# Mutating a minibinder against a chalcone-flavonone isomerase family protein

The target is a chalcone-flavonone isomerase family protein from Magnoliopsida.

Target sequence: MGSETETVTVEGIPFPAEITVGNPLSLLANGITDIEIHFLQIKYNAIGIYLHNNHALLHHLQSWKGKTADELLGDDAFFQALVSAPVEKLFRVVVIKEIKGSQYGVQLESSVRDRLVAADKYDDEEEEVLEKVAEFFQSKYFKPSSVITFHFPATPGAAEISFATEGKDEAKMRVDNENVAAMIQKWYLGGESAASPTTVQSLADRFAALLSAAA

Starting binder sequence: NSEVERKIRRARKILEEILRELKEELDEAVENAGGDEDAIMEAYWEYAYYRRNAKRPFYRLVRKLRRQ

This is the structural model for those sequences.
């Protein structure tokens, strides 16, 4: 029934080409999260970005039709438009190298907080929700092949984070703040200091092709 | 107001100095690790932890001062 699906392999990890939650979501970009320091590269996560690839998405992005991948890559407004697109999204993050969930949580918290502050949207409500997100990860141990899923419905305010690891029931939390949810999206979808430059490149390449074909 | 902005500038200067010192400590630890991957990553995670802890109270202070 669902076992013949196409997959894309990232660092030896299979990602289905489509995931259905509410809508069928297409894998539109992939990449890795790594840390590069003193000629050392340590790959932590493989990433798949799934979006509902529909008319609403392409219409929302129509201003970028005809742009090359390089032009999209250098355009922060394009990535902001991806975040604001009124379509269902899912980010699938599969652990490559085991780490403590607290280590991931610190990176997420710092990056999302910086984005909230830069957007002048960091208030008590955002701080409270962001601390809950960091706390959600603090108790987790990220075994290889564990999966973090970020799910964003087409309408804002109902984002969800889940964590699945061998031998334990899936853990879930709601992200009850639109600004926090948006900046988690921005951390993965684009901008300077994004979680995964390779994923951002993949997004630019894919949307250059998609928007060109949508003529 | 000018008093609020002066307090924020002073706090930012302190934060920047702390962040600079943390980065220097990371760079030294990485140099001293001699290519030891585990030691480098331990230094990196320690740096990330203290960096977050330095920035968080600063952003709280700025927001509090500007709301008054």
């Amino acid at each position: 029934m669902g076992s013949e699906t196409e997959t894309v392999t990232v660092e030896g990890i299979p990602f289905p080409a489509e995931i259905t939650v509410g809508n069928p979501l297409s894998l539109l970009a992939n990449g890795i999260t790594d840390i590069e320091i003193h000629f050392l590269q340590i790959k932590y996560n493989a990433i798949g970005i799934y979006l509902h690839n529909n008319h609403a998405l392409l219409h929302h992005l129509q201003s970028w039709k005809g742009k090359t991948a390089d032009e999209l890559l250098g355009d922060d407004a394009f990535f902001q438009a991806l975040v604001s697109a009124p379509v269902e999204k899912l980010f699938r993050v599969v652990v490559i190298k085991e780490i403590k969930g607290s280590q991931y949580g610190v990176q997420l918290e710092s990056s999302v907080r910086d984005r909230l502050v830069a957007a002048d949207k960091y208030d008590d409500e955002e701080e409270e929700v962001l601390e809950k997100v960091a706390e959600f990860f603090q108790s987790k141990y990220f075994k290889p092949s564990s999966v973090i899923t970020f799910h964003f419905p087409a309408t804002p305010g109902a984002a969800e984070i889940s964590f699945a690891t061998e031998g334990k029931d899936e853990a879930k939390m709601r992200v009850d703040n639109e600004n926090v949810a948006a900046m988690i999206q921005k951390w993965y979808l684009g901008g300077e200091s994004a979680a995964s430059p390779t994923t951002v490149q993949s997004l630019a390449d894919r949307f250059a092709a998609l928007l060109s074909a949508a003529a | 107001n000018s008093e609020v902005e002066r307090k924020i500038r002073r706090a930012r200067k302190i934060l920047e100095e702390i962040l600079r010192e943390l980065k220097e400590e990371l760079d030294e630890a990485v140099e001293n690790a001699g290519g030891d991957e585990d030691a480098i990553m331990e230094a990196y995670w320690e740096y990330a932890y203290y960096r977050r802890n330095a920035k968080r109270p600063f952003y709280r202070l700025v927001r509090k001062l500007r709301r008054q």

All structures and outcomes here are computed rather than measured, so real binding may differ.

## The edges of the interface

The first design carries R51->A in the binder's second helix, and I'd call it a loser for predicted binding. Binder R51 only grazes target D114, and alanine has no lasting contact. Elsewhere, binder I40 leaves target L40, and binder Y59 loses its hydrogen bond to target D114. The cost may come from these indirect changes. The starting design remains the running best.

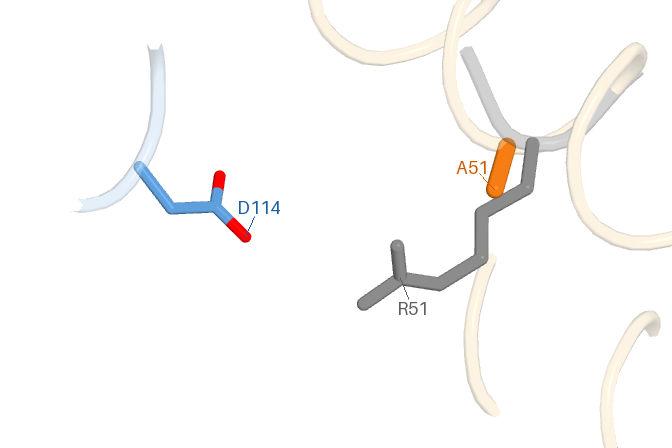
Binder mutation R51->A beside target D114, with the old side chain in gray, the new one in orange and the target in blue. These views use one predicted model apiece and draw its polar contacts as dashes; the text goes by what most predictions agree on, which may be fewer bonds.

For E31->D, in the binder's first helix, the predicted effect on binding is null. The glutamate just brushes target H38, and the shorter aspartate keeps the charge but loses that touch, while binder R63 picks up target Y122. So faint a contact probably contributes little. The mutation is not kept.

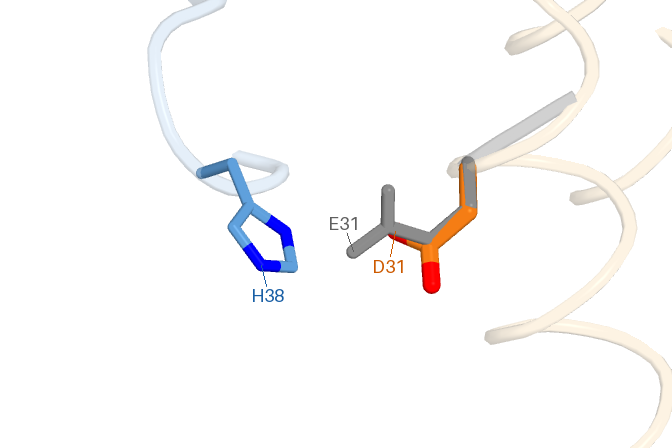
Binder mutation E31->D near target H38.

## The acidic patch and the opposite end of the helix

With R60->Y and R63->L in place, late in the binder's second helix, predicted binding is about the same as for the running best. Binder R60 gives up salt bridges to target E127 and E131, and its replacement lies against target Y122 and hydrogen-bonds to D124. Binder L63 keeps the contact with target D123 but cannot form the salt bridge to D124. Meanwhile, binder R56 switches its salt bridge from target E109 to E127. Gains and losses may cancel, and neither mutation is kept.

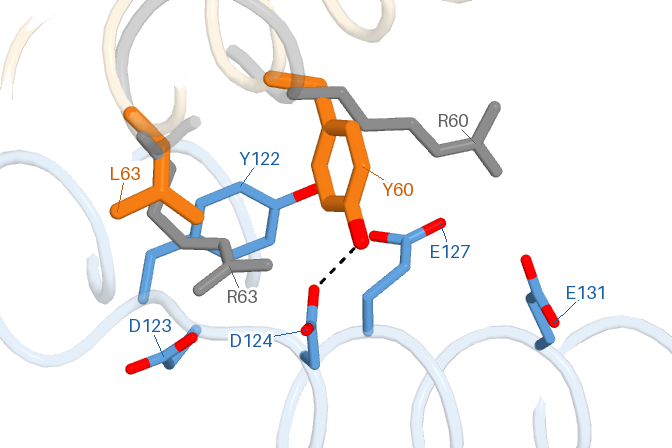
Binder mutations R60->Y and R63->L with target Y122, D123, D124, E127 and E131.

The next design pairs E37->D and R63->M, at opposite ends of the binder's second helix. Judged against the running best, its modelled hold on the target is much firmer. Binder D37 rests on target L40, as the glutamate does. Binder M63 loses the salt bridge to target D124 but lies against both Y122 and D123, and a flexible, nonpolar methionine is a plausible partner for an aromatic ring.

The neighbouring salt bridges also rearrange: binder R60 moves from target E127 to D124, and binder R56 from target E109 to E127. The acid that position 63 abandons therefore still has a partner. Neither mutation can take the credit alone, and both go forward in the new running best.

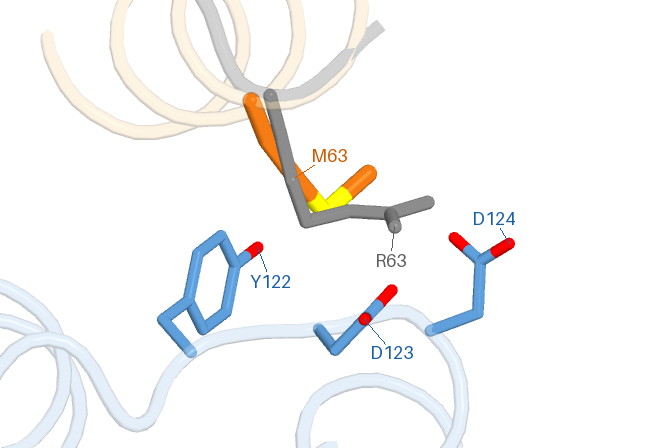
Binder mutation R63->M with target Y122, D123 and D124.

## The hydrophobic strands and the loop around target Y122

I'd call Y44->F, in the binder's second helix, neutral for predicted binding. Binder Y44 sits against I35 and I37 on a target strand, whereas phenylalanine, which lacks the hydroxyl, meets target I35 and Q107. Nearby packing shuffles, with binder I40 trading target I37 for I42, for example. Either ring seems adequate for this greasy surface, and the tyrosine stays.

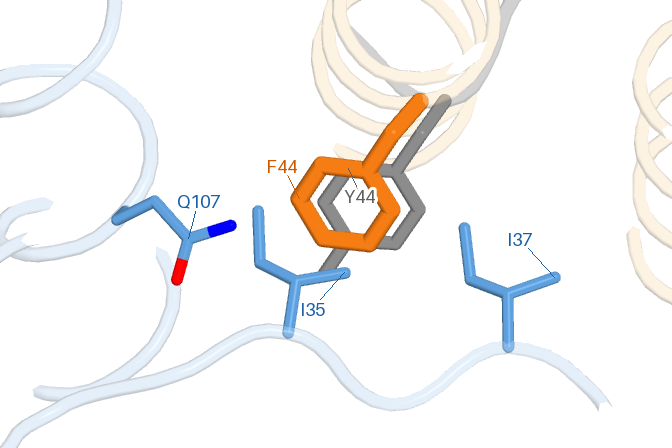
Binder mutation Y44->F with target I35, I37 and Q107.

For binder M63->N, the computed effect on binding is unfavorable. Methionine's packing against target loop residues Y122 and D123 gives way to a hydrogen bond with the backbone of Y122. An exposed hydrogen bond competes with water, so it may not repay the lost packing. Methionine stays, although this comparison does not tell us how much of the earlier gain it supplies.

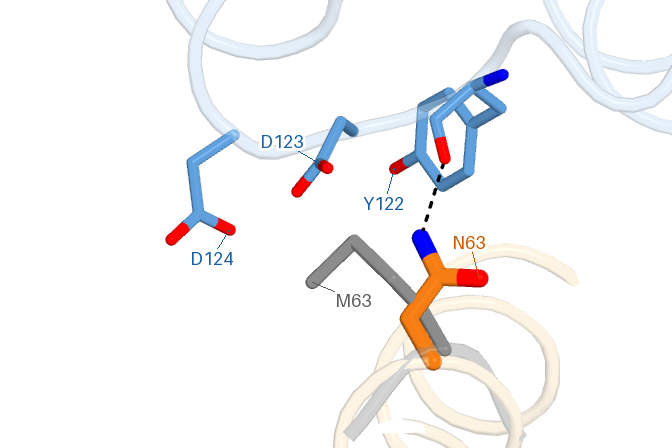
Binder mutation M63->N with target Y122, D123 and D124.

With W45->F in place in the binder's second helix, predicted binding is stronger than for the running best. The tryptophan touches target I35 and Y44 on the strands, and Q103 and Q107 on a helix. Phenylalanine keeps all of these and adds target loop residue I99. Binder D37 and I40 shift onto target I42, and binder M41 reaches target K97. The smaller ring may let this part of the helix settle more snugly. The mutation joins the running best.

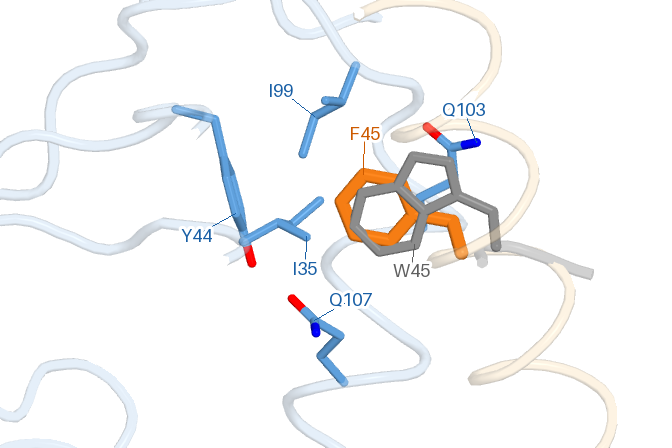
Binder mutation W45->F among target I35, Y44, I99, Q103 and Q107.

Binder Y44->F now returns, this time beside F45. Judged against the running best, this variant's predicted hold is neither firmer nor looser. Both rings lean on target I35, again suggesting that the hydroxyl is dispensable. The mutation is not adopted.

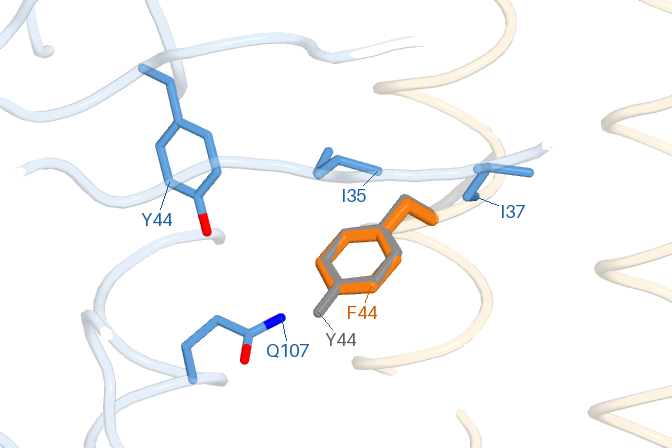
Binder mutation Y44->F with target I35, I37, Y44 and Q107.

Another design combines binder Y44->F with R51->A, and I'd call the pair neutral for expected binding. The ring still rests on target I35, and binder position 51 has no stable contact before or after. Binder K55 gains a hydrogen bond to target S110. The earlier penalty for R51->A is not apparent here, so it seems to depend on the surrounding sequence. Neither mutation goes forward.

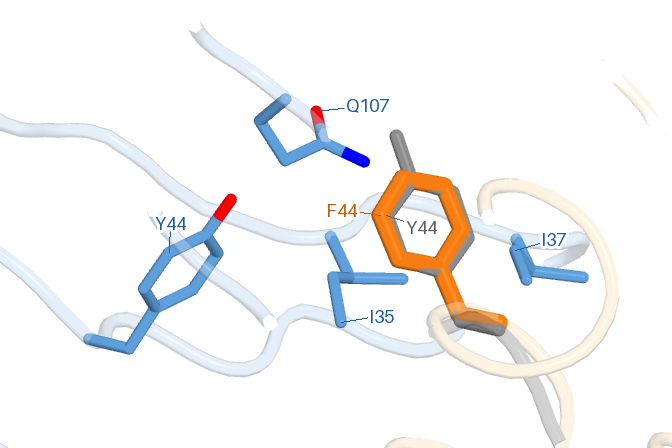
Binder mutation Y44->F, from the paired design, with target I35, I37, Y44 and Q107.

## The first helix and the binder's tail

For L26->F in the binder's first helix together with R67->Y near its C-terminus, the predicted effect on binding is null. Binder L26 has no regular partner on the target, and phenylalanine only skims target I37. Binder R67 forms salt bridges with target D123 and D124, which tyrosine exchanges for a hydrogen bond to target D120. Those bridges appear replaceable, at least in this pairing. The running best is unchanged.

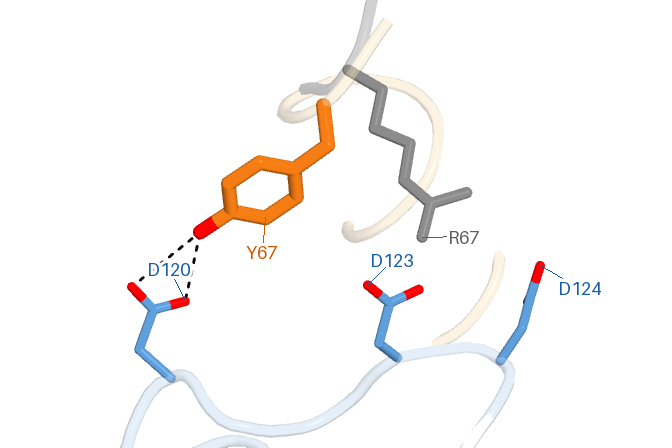
Binder mutation R67->Y with target D120, D123 and D124.

## The aromatic site and the charged middle

With binder F45->Y and R56->L in place, predicted binding is far weaker than for the running best. Binder Y45 keeps target Q103 but loses I35, Y44, I99 and Q107, perhaps because its hydroxyl fits poorly in a largely nonpolar site. Binder L56 still touches target R113 and removes a close approach of positive charges, but it forfeits salt bridges to target E127 and E131. Either mutation, or both, could account for the drop, and both are discarded.

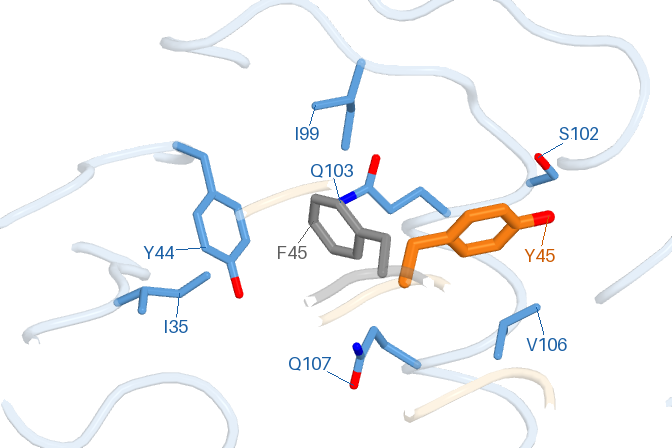
Binder mutation F45->Y with target I35, Y44, I99, S102, Q103, V106 and Q107.

The next design makes the binder mutations Y44->S and F45->S. Judged against the running best, its computed hold is far looser. The binder's rings cover target I35, with F45 also reaching target Y44, I99, Q103 and Q107. With the serines, the binder cannot be placed reliably on the target, so there are no new contacts to interpret. Small polar side chains probably remove a hydrophobic anchor, though the share of each position is unknown. Both rings stay.

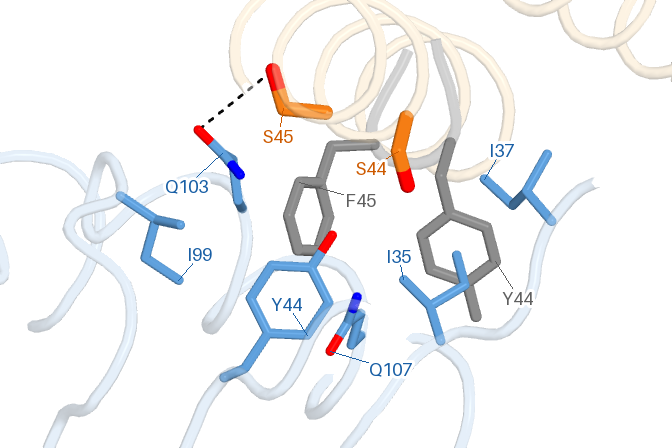
Binder mutations Y44->S and F45->S with target I35, I37, Y44, I99, Q103 and Q107.

## Outside the contact surface

I'd call E21->R, in the binder's first helix, neutral for predicted binding. The charge reverses, but neither side chain keeps in touch with the target, which probably explains the indifference. Binder R52 moves near the similarly charged target R113 without evident cost. The mutation is left behind.

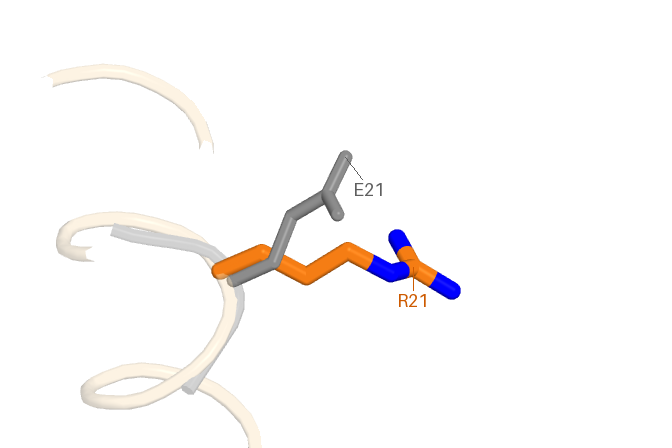
Binder mutation E21->R, with no target residue near enough to be drawn.

## Against the target helix

For R52->M, midway along the binder's second helix, the expected effect on binding is null. The arginine lies across target V106, E109 and S110 and forms a salt bridge with E109. Methionine preserves that packing without the charge, and binder L26 gains contact with target I37. The long side chain seems to matter more than its charged tip. The running best keeps its arginine.

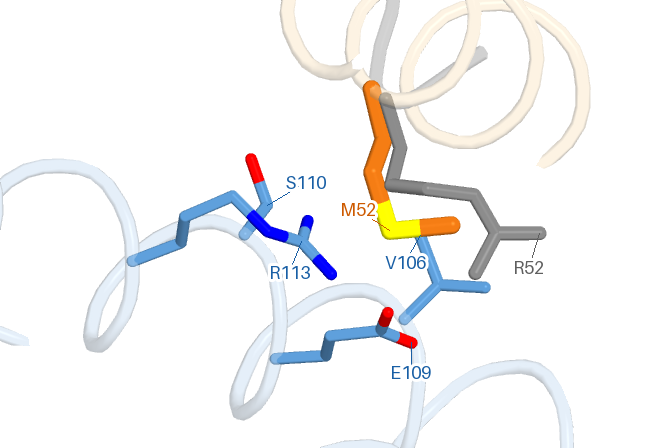
Binder mutation R52->M with target V106, E109, S110 and R113.

With binder R52->P in place, modelled binding is much weaker than for the running best. Proline touches only target S110, losing V106 and E109, and binder R56 loses its salt bridge to target E131. Proline is short and lacks the backbone NH needed for helical hydrogen bonding, so lost packing and a strained helix are both plausible causes. It is not kept.

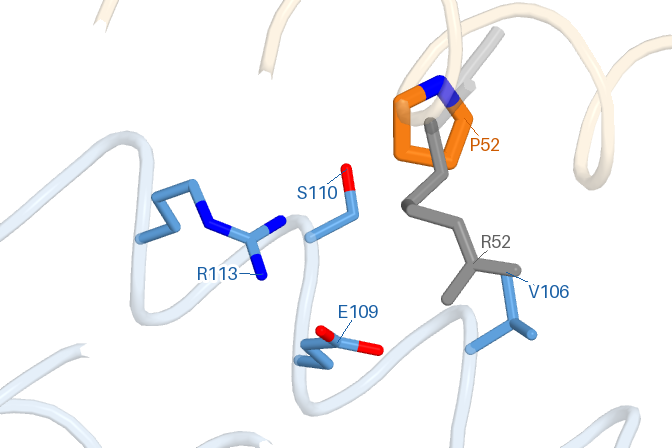
Binder mutation R52->P with target V106, E109, S110 and R113.

## The interface as a whole

The best design overall carries E37->D, W45->F and R63->M. It is predicted to bind far better than the starting design, and its interface is modelled with confidence.

Final binder sequence: NSEVERKIRRARKILEEILRELKEELDEAVENAGGDDDAIMEAYFEYAYYRRNAKRPFYRLVMKLRRQ

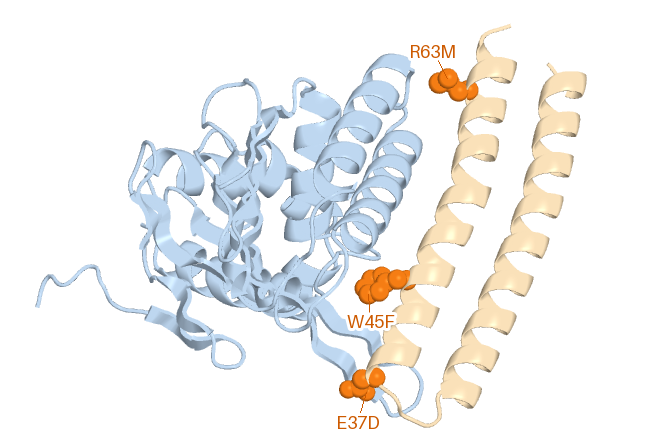
The final complex, with the target in pale blue, the binder in pale orange and the side chains that differ from the start as orange spheres.

The predictions favor a continuous helix that is mostly nonpolar where it meets the target's strands and positively charged along the target's acids. At the nonpolar end, they prefer phenylalanine to tryptophan at binder position 45 and accept tyrosine or phenylalanine at 44. Binder D37, I40 and M41 gather around target I42. In the middle, binder position 52 suits a long side chain, either arginine or methionine.

Farther along, binder K55, R56, R60 and R67 pair with target acids, although 60 and 67 tolerate tyrosine in the combinations tried. Binder Y59 and M63 lie against target Y122, with methionine favored over asparagine at 63. The predictions argue against proline at binder position 52, serines at both 44 and 45, and tyrosine at 45 combined with leucine at 56.